# Reshaping a nanobody's interface with a cytochrome c-552/4 domain

The starting design was a nanobody modelled against a bacterial cytochrome c-552/4 domain-containing protein. It sat across a largely helical surface, using all three CDR loops and part of its framework. All structures and binding effects described here were inferred by computation, not observed in experiments.

Target sequence: MKRRFSPLVLLSTLALATGLIGQDFTYVGAAKCAICHKTEKQGQQYPIWQGTKHSQSFAALSSPQAAVVAKQANVQNPVESLDCLKCHAPLYEKAAELKAEGVTCEVCHGPGSEYKKLNIMKDKALSKQNGLIIYDSQDAIQKQCLTCHANAHGKSFDFAAALEKIKHNKPAE

Starting nanobody: DVQLQESGGGLVQAGGSLRLSCAASGSISKFLYLGWWRQAPGKEREFVARILNGEYTYLADSVKGRFTISIDSAENTLALQMNRLKPEDTAVYYCFAARTRAYWGQGTQVTVSS

The two are predicted to dock like this:
């Protein structure tokens, strides 16, 4: 059977099958999102994010205040602790060089190596096929928030108030 | 192993200006997060300004329009230009740099007299 197919044909079939099933998407960093998500016409999603505590969440682990919280939790070095990093810099394992951006666009929307491309981003269905996570209901949004905010630091979570602080909808019109 | 050193602090009258600089022992351009924080006596350390990816700046609301953050590539320094200073800007100012690790400077005192 292999002698009936040229090596090029077998290589093409293998590449196509691997490409359709085993696509790997990688994290590119929040700066790549700013190219198209910065202006008022685009909806200012990147500037809105910059103003949230999510953009400061890794830096917060280095503050004197974090040292107090860490001591109470018996954590020696919060910036290296997996228990802290899972919420303060969720890309710590998959894209460690992006930790200092904190909780970024890609933490909620998935790794953007493919869907950041203009021809893909303009097509909602194609973006979803290429790793974009879209939240179509408030329940879906809340479920994502609770992955970190469920009883964080022993505090209750007011979803409605929190959503108002971080929402970044596209402009009407 | 990076060391950060602040300079340019001092005493200034209200309405005056100061320029802080932060020198790094290694290339400052390699950091993802470059910023300034401050701590007044008896208060928590608070965010002042940052640059992400050497390009995207953000300033705390209390200093917007008065402070400017920048990178001086020729001097390999992070700078904070502070204009129209107020007594409530009195604090120790800390340089902060991070990528996978986080580094703080020793701090420089800024005192704004009324």
């Amino acid at each position: 059977m292999k002698r009936r197919f040229s090596p090029l044909v077998l290589l093409s079939t293998l590449a196509l099958a691997t490409g359709l099933i085993g696509q790997d998407f990688t994290y590119v960093g929040a700066a790549k999102c700013a190219i198209c998500h910065k202006t008022e016409k685009q909806g200012q999603q990147y500037p809105i994010w910059q103003g949230t505590k999510h953009s400061q969440s890794f830096a917060a682990l280095s503050s004197p205040q974090a040292a107090v919280v860490a001591k109470q939790a018996n954590v020696q070095n919060p910036v290296e602790s997996l228990d802290c990093l899972k919420c303060h810099a969720p890309l710590y394992e998959k894209a460690a060089e992006l930790k200092a951006e904190g909780v970024t666009c890609e933490v909620c929307h998935g790794p953007g190596s493919e869907y950041k491309k203009l021809n893909i981003m303009k097509d909602k269905a194609l973006s979803k096929q290429n790793g974009l996570i879209i939240y179509d209901s408030q329940d879906a949004i809340q479920k994502q928030c609770l992955t970190c905010h469920a009883n964080a630091h022993g505090k209750s979570f007011d979803f409605a108030a929190a959503l108002e602080k971080i929402k970044h909808n596209k402009p009407a019109e | 192993d990076v060391q950060l050193q602040e300079s340019g602090g001092g005493l200034v009258q209200a309405g005056g200006s100061l320029r802080l600089s932060c020198a790094a022992s290694g290339s400052i351009s390699k950091f993802l997060y470059l910023g300034w924080w401050r701590q007044a006596p008896g208060k928590e350390r608070e965010f002042v300004a940052r640059i992400l990816n050497g390009e995207y700046t953000y300033l705390a609301d209390s200093v917007k329009g008065r402070f400017t953050i920048s990178i001086d590539s020729a001097e390999n320094t992070l700078a904070l230009q502070m204009n129209r200073l107020k007594p409530e800007d009195t604090a120790v100012y800390y340089c902060f740099a991070a990528r996978t690790r986080a580094y703080w400077g020793q701090g420089t005192q800024v005192t704004v007299s009324s």

Numbering runs sequentially along each chain and follows no antibody scheme. CDR2 lay against target residues from Ala31 to Ser55, while CDR1 and CDR3 met the target around Ala59 and the Leu98–Glu101 stretch. Framework residues Glu44, Arg45, Phe47 and Trp104 reached target residues between Gln56 and Gln65. Each round changed the best design so far, called the template, and was compared with it.

## CDR3 beside target Ala59

Round 1 made Phe96Ile, replacing a ring that rested on target Ala59. The change was favored by the calculation and became the template. Ile96 kept that contact, binder Trp37 gained one with target Ala60, and binder Arg99 formed a salt bridge with target Glu97. Binder Arg50 lost its hydrogen bond to the backbone of target Gln50. The smaller hydrophobic side chain may have let its neighbors settle closer.

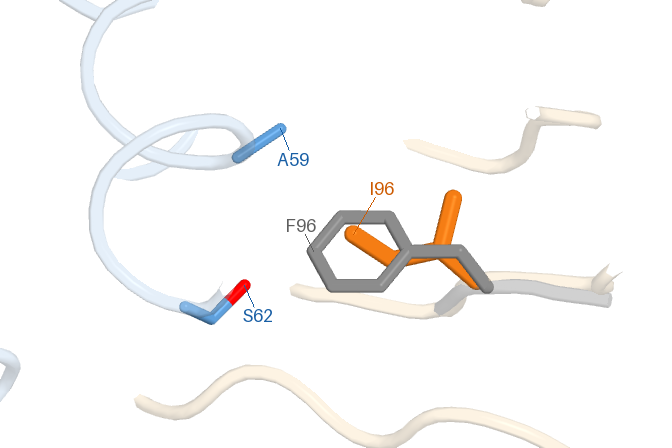
Phe96Ile, with the old side chain in gray, the new one in orange, and target Ala59 and Ser62 in blue. Throughout, dashed lines are the polar contacts of just the one model drawn; some don't hold up in repeat predictions, and the text doesn't count them.

## CDR2 near target Ala31, and CDR3 near target Phe58

Round 2 tried Tyr56Phe, removing the hydroxyl from a ring lying against target Ala31, Ala34 and Tyr46. It scored about level with the template and was not kept. Phe56 met the same residues, suggesting that the hydroxyl added little. Binder Arg99 lost its salt bridge without evident cost.

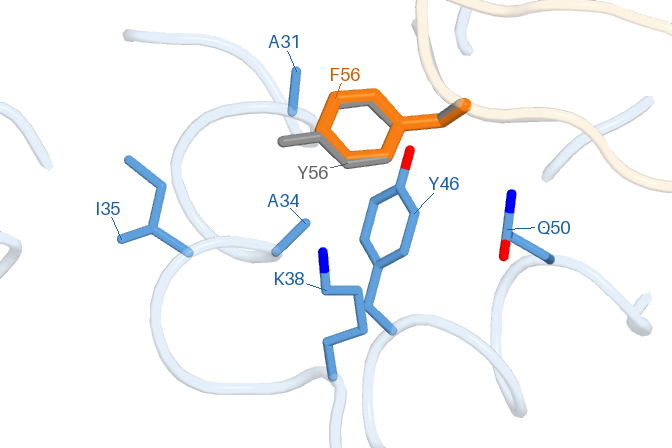
Tyr56Phe beside target Ala31, Ala34 and Tyr46.

In round 3, Asn53Met replaced a small polar residue touching target Ala31. The variant scored far below the template, and its position on the target was uncertain. Asparagine often supports tight turns, so methionine may have disturbed the loop.

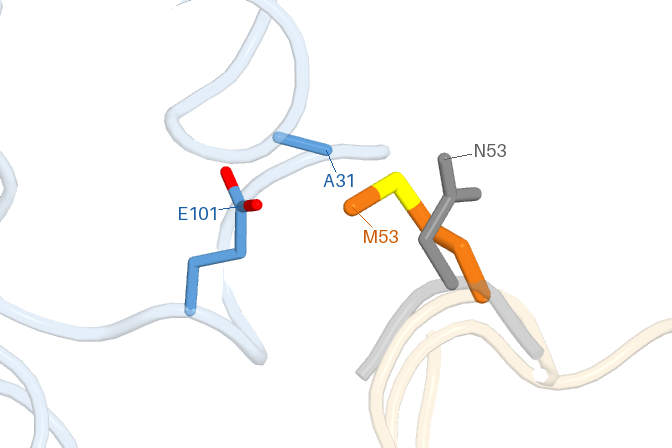
Asn53Met laid onto the template's pose, near target Ala31 and Glu101.

Round 4 introduced Ala102Gln in CDR3, where alanine grazed target Phe58 and Ser62. The calculation strongly disfavored it. No reliable binding arrangement emerged, perhaps because the longer side chain lacked room.

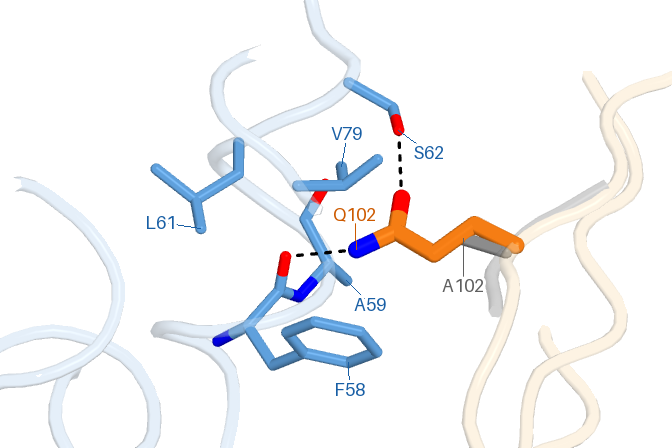
Ala102Gln with target Phe58, Ala59 and Ser62.

## CDR2 along target Pro47 to Gln56

Round 5 made Tyr58Pro, replacing a ring that covered target Gln50 and Gly51. It was far inferior by the score. Pro58 reached only Gln50, and binder Tyr56 lost its packing against target Ala31, Ala34 and Tyr46. New contacts from binder Arg50 and Leu52 did not compensate. Proline probably both removed useful surface and distorted the neighboring backbone.

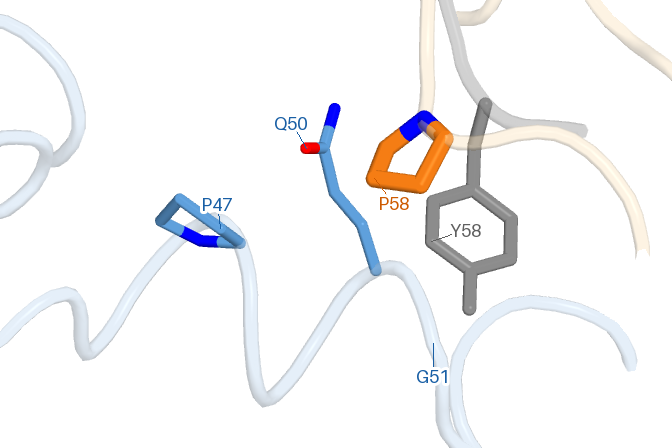
Tyr58Pro facing target Pro47, Gln50 and Gly51.

In round 6, Arg50Gly removed a side chain in light contact with target Trp49, Gln50, Ser55 and Gln56. This was predicted to destabilize the complex greatly, and the nanobody could not be placed with confidence. Glycine may have left a gap or loosened the base of CDR2.

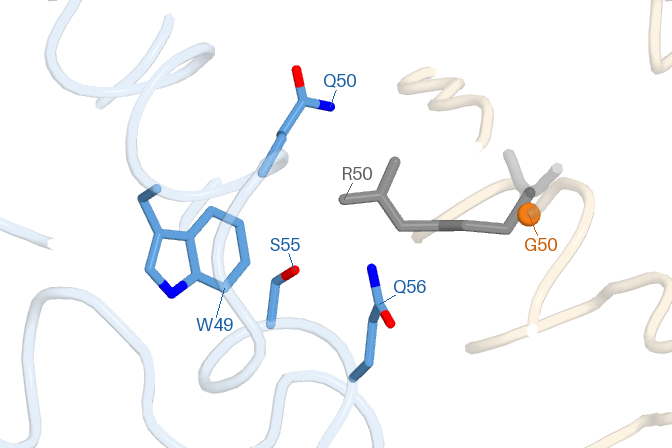
Arg50Gly near target Trp49, Gln50, Ser55 and Gln56.

Round 7 combined Arg50Trp/Tyr58Arg, changing that same lightly engaged arginine and the tyrosine over target Gln50 and Gly51. The pair scored far below the template and gave no dependable model of the complex. Excess bulk at position 50 or loss of the ring at 58 could have been responsible.

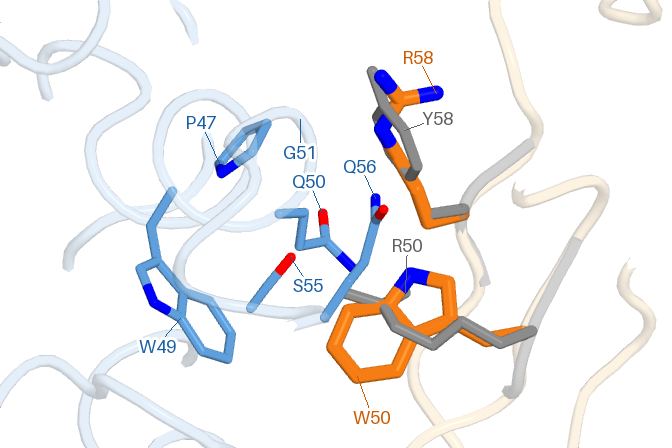
Arg50Trp/Tyr58Arg with target Pro47, Trp49, Gln50, Gly51, Ser55 and Gln56.

## Across the CDR2 and CDR3 surfaces

Round 8 tested Leu52Phe/Arg99Pro. Leu52 had leaned on target Trp49, while Arg99 had made a salt bridge and a hydrogen bond with target Glu97, plus a backbone-to-backbone hydrogen bond with target Ala100. The pair was heavily disfavored, and its contacts could not be assigned. Proline lacks a backbone hydrogen-bond donor, and phenylalanine might have crowded Trp49, but neither effect was isolated.

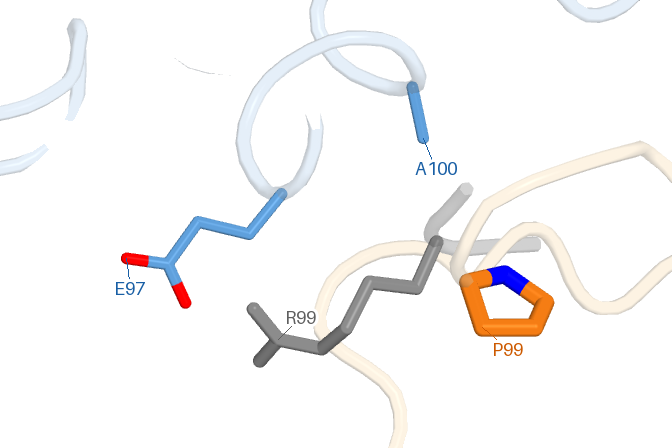
Arg99Pro laid onto the template's pose, beside target Glu97 and Ala100.

Round 9 made Thr57Lys, at a residue whose backbone hydrogen-bonded to target Gln50. The result was essentially neutral, and the template stayed. Lys57 only brushed Gln50, and this side chain seemed to contribute little to the interface.

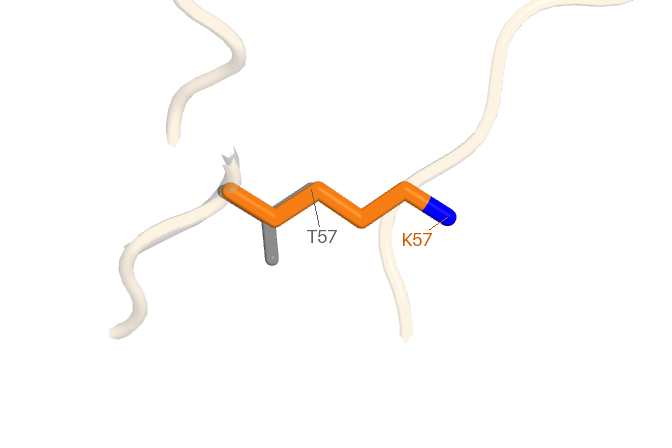
Thr57Lys, with no target residue close enough to be drawn.

In round 10, Arg99Asn/Ala102Phe changed the arginine engaging target Glu97 and Ala100 and the alanine near target Phe58 and Ser62. The variant was far inferior by the score and had no trustworthy placement. Crowding at position 102 would agree with round 4, although losing the arginine may also have mattered.

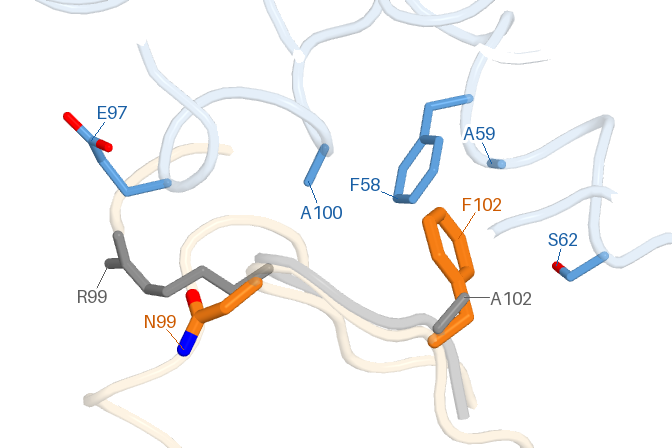
Arg99Asn/Ala102Phe with target Phe58, Ser62, Glu97 and Ala100.

Round 11 paired Arg50Gln/Tyr58Trp, replacing the arginine loosely touching target Ser55 and its neighbors and the tyrosine over target Gln50 and Gly51. The pair was predicted to stabilize the complex and joined Ile96 in the template. Binder Gln50 hydrogen-bonded to target Ser55, and Trp58 covered target Pro47 as well as Gln50 and Gly51.

Nearby, target Gln56 lost its contacts with binder Tyr33 and gained one with Trp37. Target Gln50 met binder Leu52 and hydrogen-bonded to the backbone of binder Tyr56 instead of Thr57. A broader ring and a shorter polar side chain plausibly fitted this helical surface better, though neither change could be credited alone.

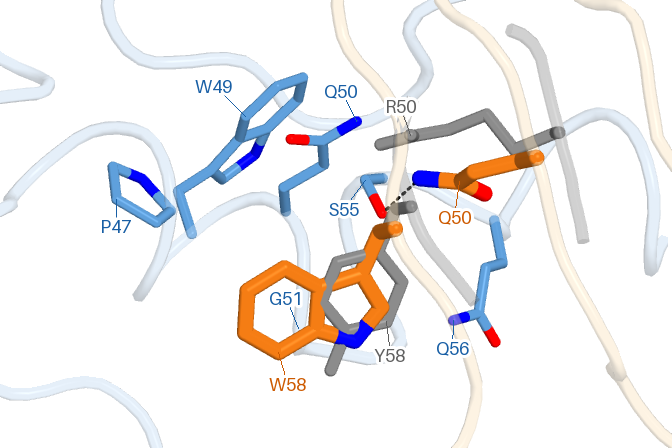
Arg50Gln/Tyr58Trp facing target Pro47, Trp49, Gln50, Gly51, Ser55 and Gln56.

## Packing positions in the three loops

Round 12 made Leu32Ile in CDR1, where leucine nestled against target Leu98, Ala100 and Glu101. It scored about the same as the template and was not adopted. Ile32 kept these contacts, as might be expected from a hydrophobic residue of equal size.

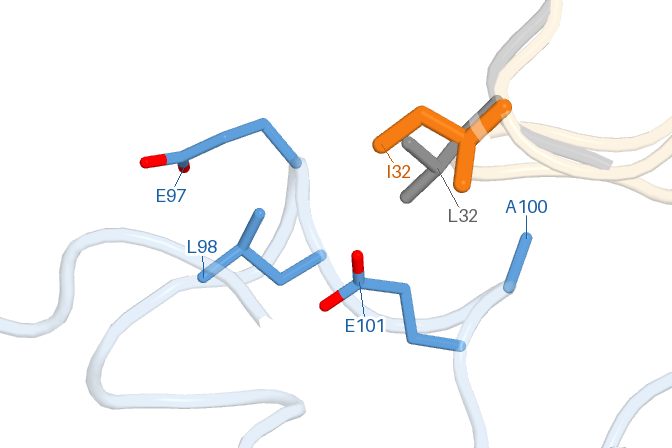
Leu32Ile beside target Leu98, Ala100 and Glu101.

In round 13, Ala102Trp replaced the alanine skimming target Phe58 and Ser62. The calculation strongly disfavored it and left the binding geometry unresolved. Together with the glutamine and phenylalanine variants, this suggested that the position had little spare room.

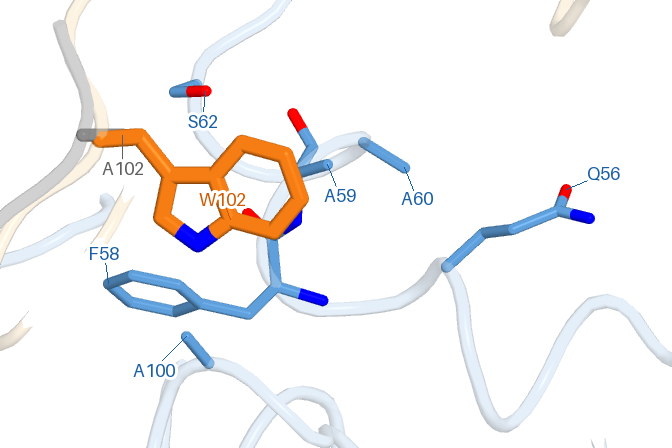
Ala102Trp laid onto the template's pose, near target Phe58, Ala59 and Ser62.

Round 14 tried Tyr56Leu, at the ring lying on target Ala31, Ala34 and Tyr46. It scored far below the template. Leu56 kept the same partners and the backbone hydrogen bond to target Gln50, so the contacts did not explain the drop. Since phenylalanine had been tolerated on the earlier template, a flat aromatic shape may have mattered.

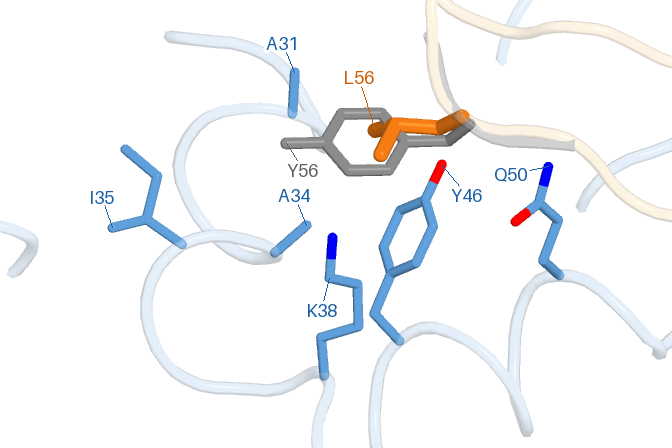
Tyr56Leu with target Ala31, Ala34, Tyr46 and Gln50.

Round 15 combined Leu32Glu/Ile96Leu. Leu32 had contacted target Leu98, Ala100 and Glu101, and Ile96 had touched target Ala59. The pair was predicted to destabilize the complex severely, and no convincing arrangement was found. A negative charge in a partly hydrophobic patch beside target Glu101 was a plausible cause, but the altered branching at position 96 could not be excluded.

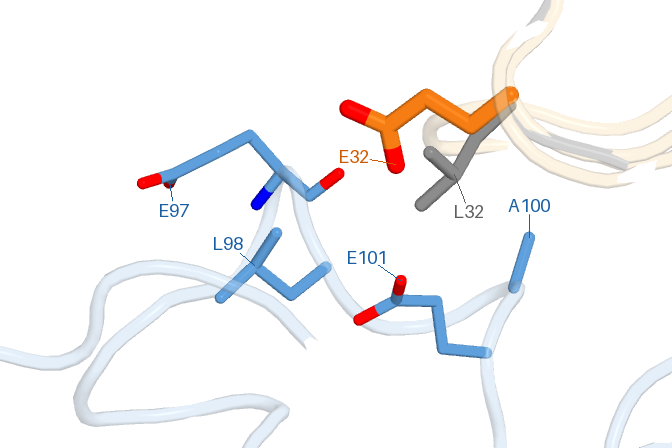
Leu32Glu laid onto the template's pose, near target Glu97, Leu98, Ala100 and Glu101.

## The whole interface

The best design was the round 11 template, carrying Arg50Gln/Tyr58Trp/Phe96Ile. It scored far above the starting design, and its interface was predicted with confidence.

Final nanobody: DVQLQESGGGLVQAGGSLRLSCAASGSISKFLYLGWWRQAPGKEREFVAQILNGEYTWLADSVKGRFTISIDSAENTLALQMNRLKPEDTAVYYCIAARTRAYWGQGTQVTVSS

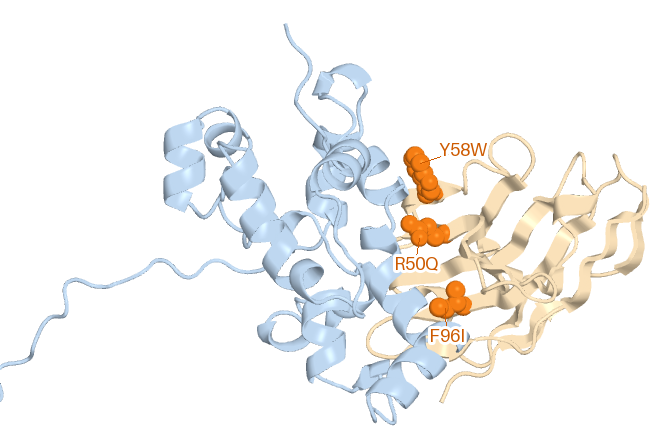
The final complex, with the target in pale blue, the binder in pale orange, and side chains that differ from the start as orange spheres.

Against this target, the predictions favored an aromatic CDR2 surface: tyrosine or phenylalanine at binder position 56, against target Ala31, Ala34 and Tyr46, and a broad ring at 58, over target Pro47 to Gly51. The preferred combination paired Trp58 with glutamine at binder position 50, hydrogen-bonded to target Ser55.

Elsewhere they favored moderate hydrophobic side chains, with leucine or isoleucine at 32 against target Leu98 and Ala100, and isoleucine over phenylalanine at 96 against target Ala59. The best model also retained binder Leu52 on target Trp49, backbone hydrogen bonds from binder Arg99 and Thr100, and framework contacts along target Gln56 to Gln65.

The predictions argued against enlarging binder Ala102, and against glycine at 50, methionine at 53, leucine at 56 or proline at 58. Glutamate at 32 and proline at 99 were also suspect, although each was tested only alongside another change.